Engineer: The target is a polyketide cyclase from Pseudonocardia.

Target sequence: MELTVPVDVNVPADVLWEVVSDLEGQSDWMLGTTVEITAGDGRSVGTELRAVTGVGPLGVADTMRVTEWTEPPAGATGERRIVVTHTGTVIRGDGVFVVVELGPARSRFLWTELLDLPLGALGRFGWPLVRPAFRAGVAHSLRGMAERTEDRYRSGR

Starting binder: SRELLVRILRLQIRVLSDEVAYLQENPDEPNAAEDIATLRAFIAIARRSEADAAGGRPLSPFDAAIVLFILLAFAGGSEVDVELN

This is the structural model for those sequences.
């Protein structure tokens, strides 16, 4: 199962990358998700994370490991990509963060989830109901992140 | 509170409706037609739940379960708290 949600942001790619590559900072903009670094430095392969997605006492906890981290040297152009792989037993697959430069003050974030749903026919049947609501929520979160990032950039932050 | 529930339902309607609009403008998205139909069904439930909540009536168990399902798919933490406070 693959889900990619794009958002365009009117900031330079390095500014957007700074926001989305702050993995614990995802708690600030991703709807219903709290992320904690549990091992490593938070910015390299081998970083381990714990994420909880949900509402109040109703949530799903998952563990992840950074398996790819690609970024250009400071001030340079180049590929910006992070891959986290689910290490828990309930959720499997990868999350992929990509930032694409569209212009000097315009960039795109691509939020991708590559999920292996374990329930077979039940997962395939249930996923068509979950997916549109889940995608709607992610899109809302990314638009909120984009607006906050643009506001900070315009204010000189 | 009933005021809180109404605000949550209005958020659900807004977020789901924005996704329908996006898919209508981007028909090449995978499963766009199927997803629009599903989102419209969820919006209809959220709209009648809003009317029930605003009118002081309890939601049916089915409607409450769907509202909770949508909330779990969207929400939780800091974004919901910020919009409600």

Analyst: All structures and binding outcomes here are computed predictions, not measurements.

Engineer: What does A75->V + E83->T do to the binder?

Analyst: Predicted binding is about the same. Binder loop residue A75 only grazes the target, whereas valine rests against target T53 and G54 in a shifted pose, with no evident benefit. Binder position 83 has no steady contact either way. The start remains the running best.

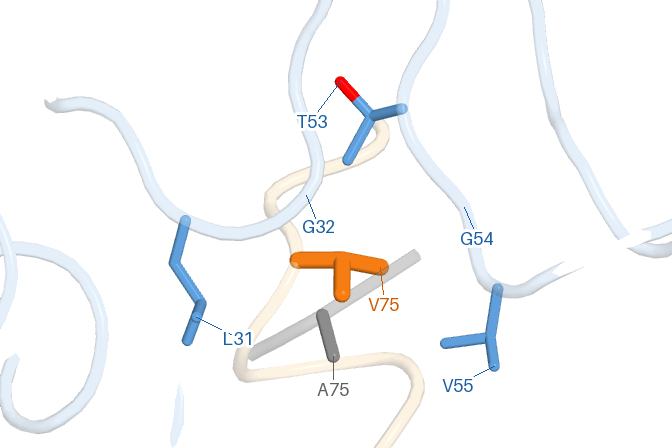
A75->V near target L31, G32, T53, G54 and V55, with the old side chain gray, the new one orange and target residues blue. The close-ups each come from a single predicted structure, whose polar contacts are dashed; only those that persist from model to model count as bonds in the text.

Engineer: And E34->Q?

Analyst: The modelled interaction hardly changes. Glutamate and glutamine both just brush target P128 from the binder's second helix, so the charge seems to matter little here.

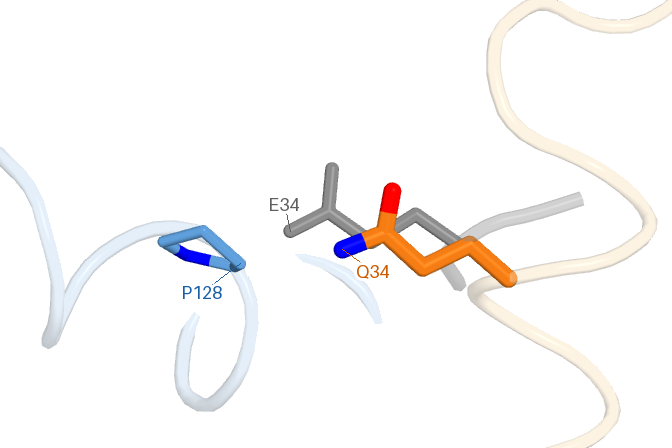
E34->Q beside target P128.

Engineer: How about L68->F + A75->M?

Analyst: This mutant leaves predicted binding level. Binder position 68 finds no steady partner with either side chain. Methionine at binder position 75 reaches target T53 and G54, as valine does, again without an apparent gain.

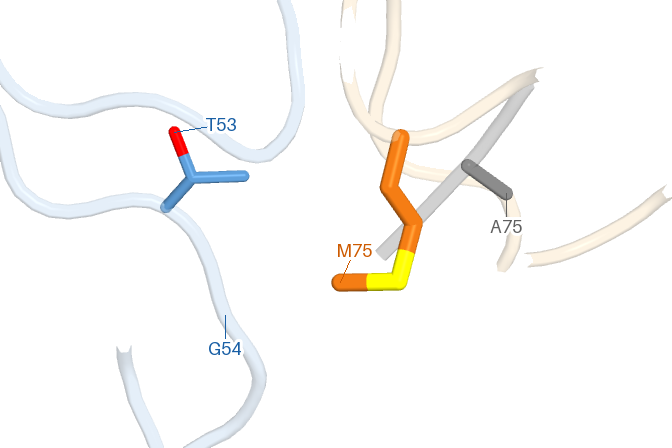
A75->M beside target T53 and G54.

Engineer: What happens with N31->H + G76->V?

Analyst: There is no real change in predicted binding. The binder's histidine lies against target R131 just as the asparagine does. Its new valine reaches target F134, where glycine has no steady contact, but the pair is not kept.

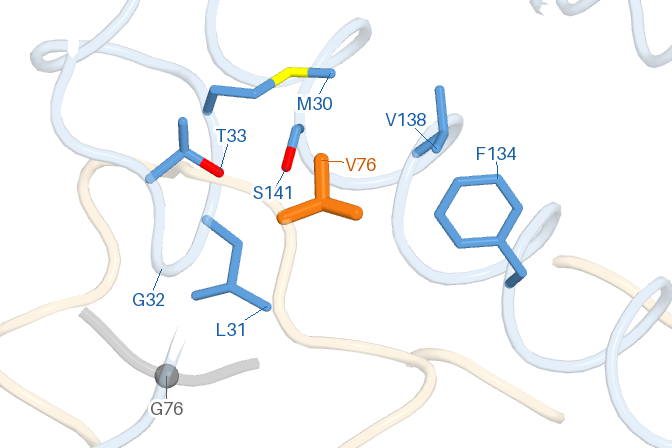
G76->V among target residues including L31, T33 and F134.

Engineer: And D35->F + G76->W?

Analyst: The modelled interaction gets weaker. Binder F35 touches target R131 and P132 but cannot form aspartate's salt bridge to that arginine. The tryptophan hydrogen-bonds to target Q26 and lies against M30, T33, W111 and F134, while binder E29 switches its salt bridge from target R135 to R131. Losing the aspartate may outweigh the added packing, though either replacement could be responsible.

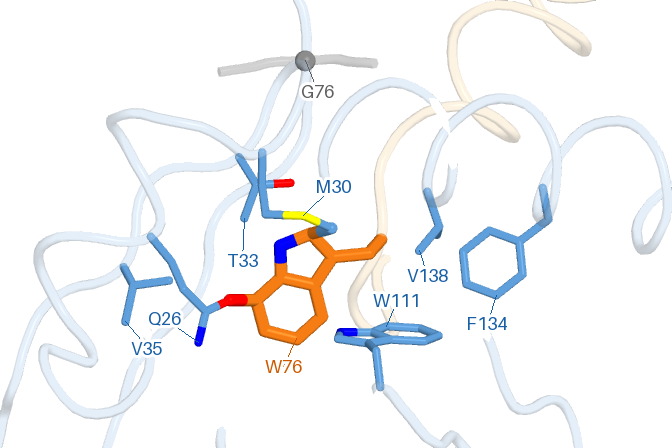
G76->W among target residues including Q26, M30, T33, W111 and F134.

Engineer: What about V15->E?

Analyst: Predicted binding is much weaker. V15, in the binder's first helix, sits against target A136 and H140. The mutant has no reliable pose to inspect, but a charged group is probably costly where a compact nonpolar one fits.

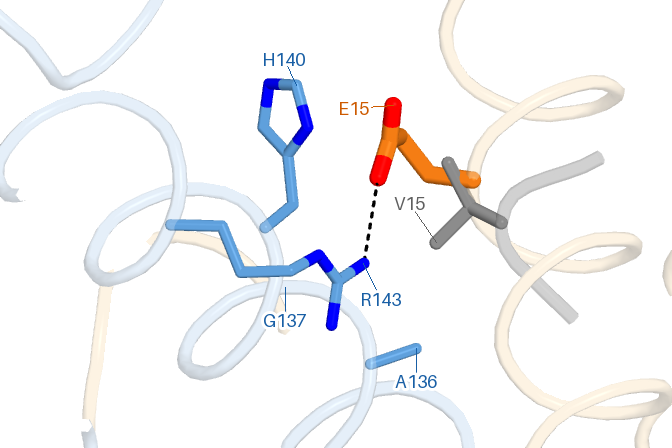
V15->E near target A136, G137, H140 and R143.

Engineer: How does L16->R + E79->M fare?

Analyst: The modelled interaction gets far weaker, and the binder cannot be placed with confidence. In the running best, binder L16 skims target A133 and A136, and binder E79 has no steady partner. A long, charged arginine beside those alanines is a plausible cause, but this pair does not isolate it.

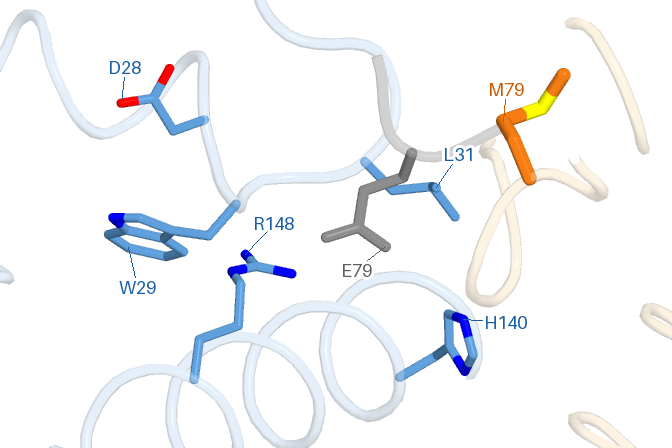
E79->M laid onto the earlier pose, with target D28, W29, L31, H140 and R148.

Engineer: And L39->K?

Analyst: Predicted binding becomes much weaker. L39, in the binder's second helix, rests on target P132, and the lysine mutant yields no dependable pose. A proline ring offers nonpolar surface and nothing to balance a charge, which may explain the loss.

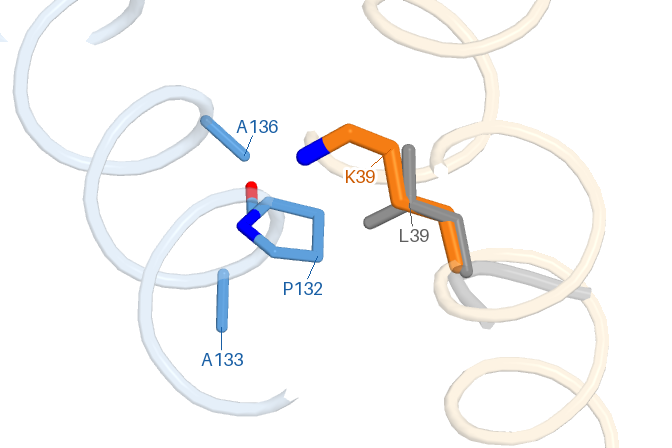
L39->K laid onto the earlier pose, with target P132, A133 and A136.

Engineer: What does E79->R do?

Analyst: It leaves the modelled interaction about as strong as before. The pose shifts and the arginine meets target M64, where glutamate has no steady contact. This binder position seems to tolerate either charge.

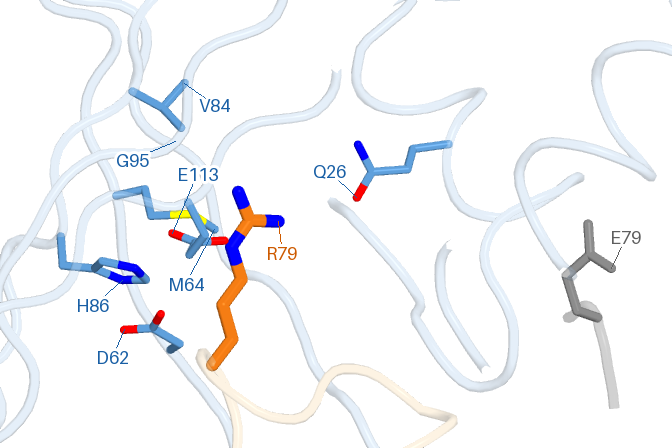
E79->R among target residues including D62, M64 and E113.

Engineer: And D35->E?

Analyst: Predicted binding is weaker. Glutamate keeps both the salt bridge to target R131 and the contact with target P132, but the pose moves. Binder E29 loses its salt bridge to target R135, while binder Y22 comes to rest on that arginine. The extra methylene may disturb the fit, suggesting that length matters as well as charge.

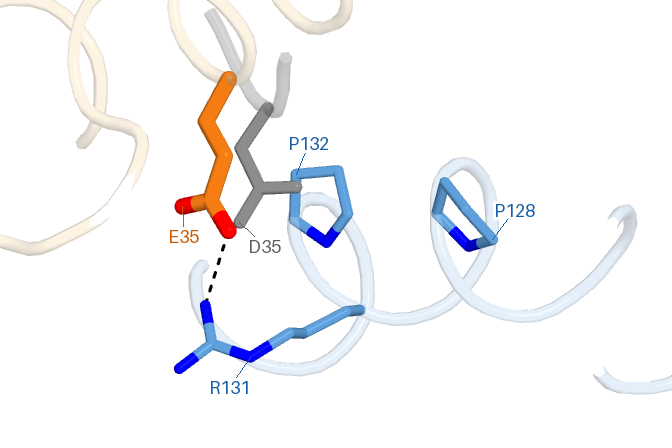
D35->E near target P128, R131 and P132.

Engineer: What comes of V15->E + L72->I?

Analyst: The modelled interaction gets weaker, so the start is still the running best. Binder E15 hydrogen-bonds to target H140 but lacks valine's contact with target A136. Binder A73 and F74 leave target A133, with F74 moving to target A136 and H140. The loss is smaller than with V15->E alone, which the contacts do not explain, since binder position 72 has no steady partner before or after.

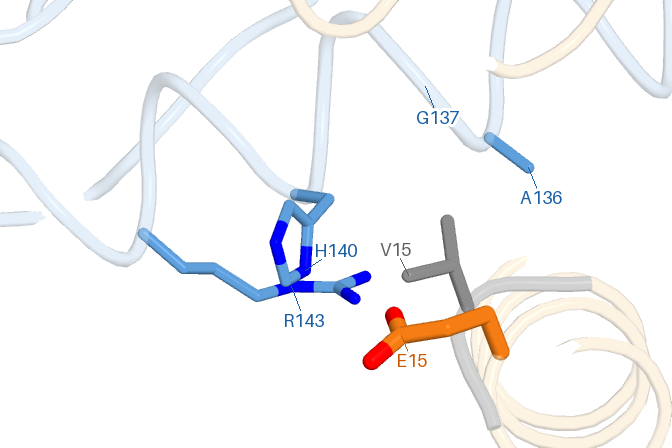
V15->E with target A136, G137, H140 and R143.

Engineer: How about F74->T?

Analyst: Predicted binding is stronger, and this mutant becomes the running best. In the binder's third helix, phenylalanine touches target L31, A133 and G137, while threonine keeps only the latter two in a shifted pose. Alanine and glycine make a low-relief helix surface, so a smaller side chain may let the binder settle against it more comfortably.

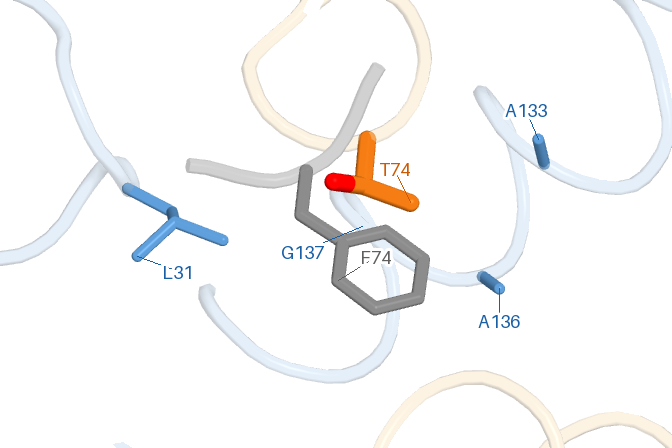
F74->T near target L31, A133, A136 and G137.

Engineer: With T74 carried forward, what does F69->S + D81->S do?

Analyst: It makes the modelled interaction much weaker. Binder F69 covers target L129 and V130, and binder D81 grazes target V60 and A61, but neither serine holds a contact. The pose shifts, and despite some new packing elsewhere, binder E29 and E34 lose salt bridges to target R135 and R131, respectively. Uncovering the hydrophobic patch is the likelier cause, though the two effects are not separated.

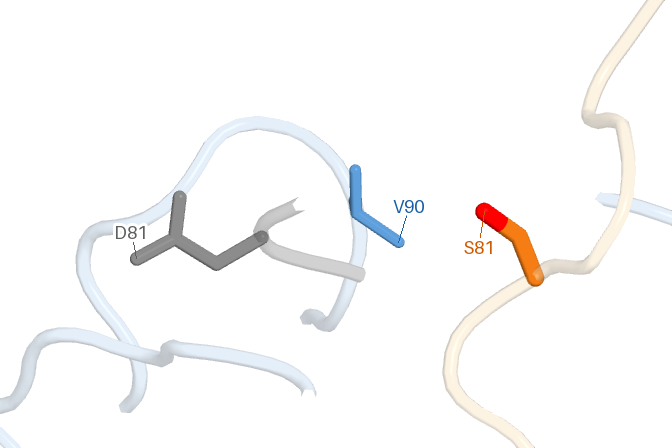
D81->S with target V90.

Engineer: And G76->V + V80->R?

Analyst: The modelled interaction gets stronger, and both replacements join the running best. Both original residues barely reach the target. Now binder V76 lies against target L31, and R80, in the binder's fourth helix, hydrogen-bonds to the backbone of target S27. In the shifted pose, binder A75 and D81 also meet target L31, and D81 bonds to the backbone of target G32. The gain may come from this whole patch, and neither replacement can take sole credit.

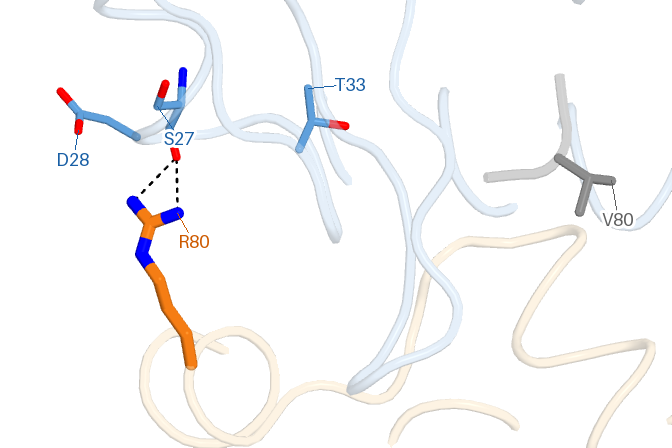
V80->R near target S27, D28 and T33.

Engineer: What about A75->G + L84->R?

Analyst: Predicted binding is stronger, so this pair is carried forward too. Binder position 75 trades packing against target L31 for a backbone-to-backbone hydrogen bond with target G32, perhaps helped by glycine's flexibility. Binder L84 has no steady contact, whereas arginine hydrogen-bonds to the backbone of target S27 and D28 and rests against D28. Its reach and hydrogen-bond donors suit exposed carbonyls, though either replacement could drive the gain. Elsewhere, binder L16 settles on target A133, and binder E29 loses its salt bridge to target R135.

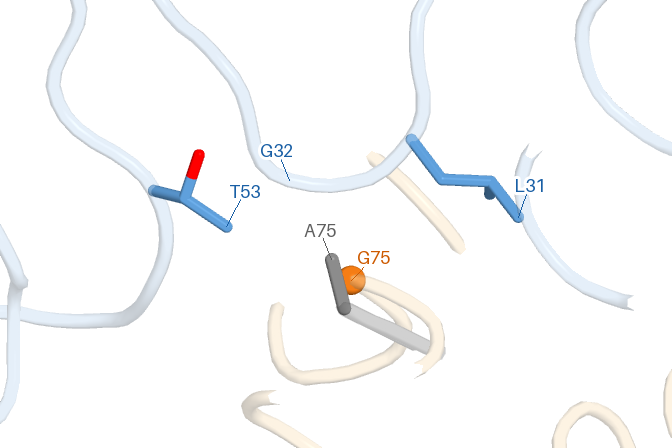
A75->G near target L31, G32 and T53.

Engineer: How does L16->K + N85->T fare?

Analyst: The modelled interaction gets far weaker. Lysine still touches target A133, but brings a charge to a nonpolar contact. Threonine stays against target H140 without asparagine's hydrogen bond. Binder Y22 and A73 lose their contacts with target R135 and A133, although binder R84 gains a bond to the backbone of target M30. Both mutants with a positive charge at binder position 16 fare badly, which casts suspicion on that charge, but each carries a second replacement.

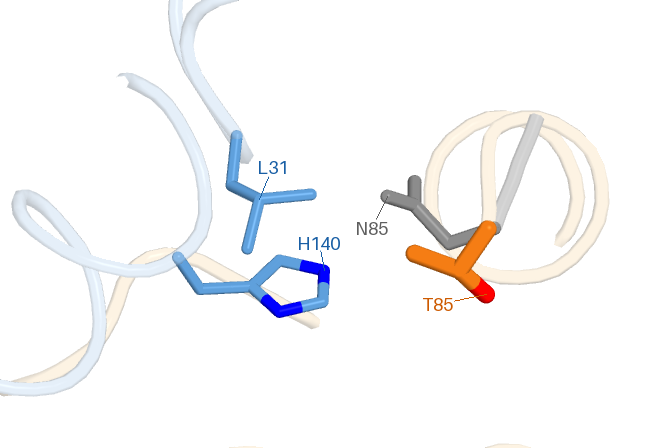
N85->T near target L31 and H140.

Engineer: Which design is best overall?

Analyst: The one carrying F74->T + A75->G + G76->V + V80->R + L84->R. Its predicted binding is much stronger than the start's, and its interface is modelled with confidence.

Its sequence: SRELLVRILRLQIRVLSDEVAYLQENPDEPNAAEDIATLRAFIAIARRSEADAAGGRPLSPFDAAIVLFILLATGVGSERDVERN

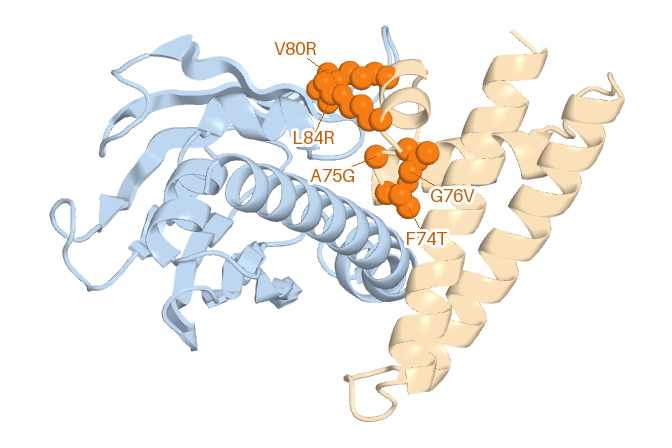
The whole final complex, with the target pale blue, the binder pale orange and side chains that differ from the start as orange spheres.

Engineer: What does this target want from a binder?

Analyst: The predictions favor nonpolar cover along the target helix from L129 to H140. Binder V15 sits on target A136 and H140, binder L16 and F42 on target A133, binder L39 on target P132, and binder F69 on target L129 and V130. At binder position 74, small threonine is preferred to phenylalanine.

Around that core, acidic side chains meet the target's arginines: binder D35 and E34 pair with R131, binder E19 with R135, and binder D18 with R143.

The favored design also engages the target from S27 to T34. Binder G75 and D81 hydrogen-bond to the backbone of target G32, binder V76 covers target L31, and binder R84 reaches the backbone of target S27 and D28. Binder R80 now bonds to target T34. Support for the replacements in this patch comes only from pairs.

The predictions argue against glutamate at binder position 15, lysine at 39 and lengthening D35, and less directly against a positive charge at 16 or removing the ring at 69. Extra contact alone is a poor guide, since several mutants with larger side chains touch new target residues without stronger predicted binding.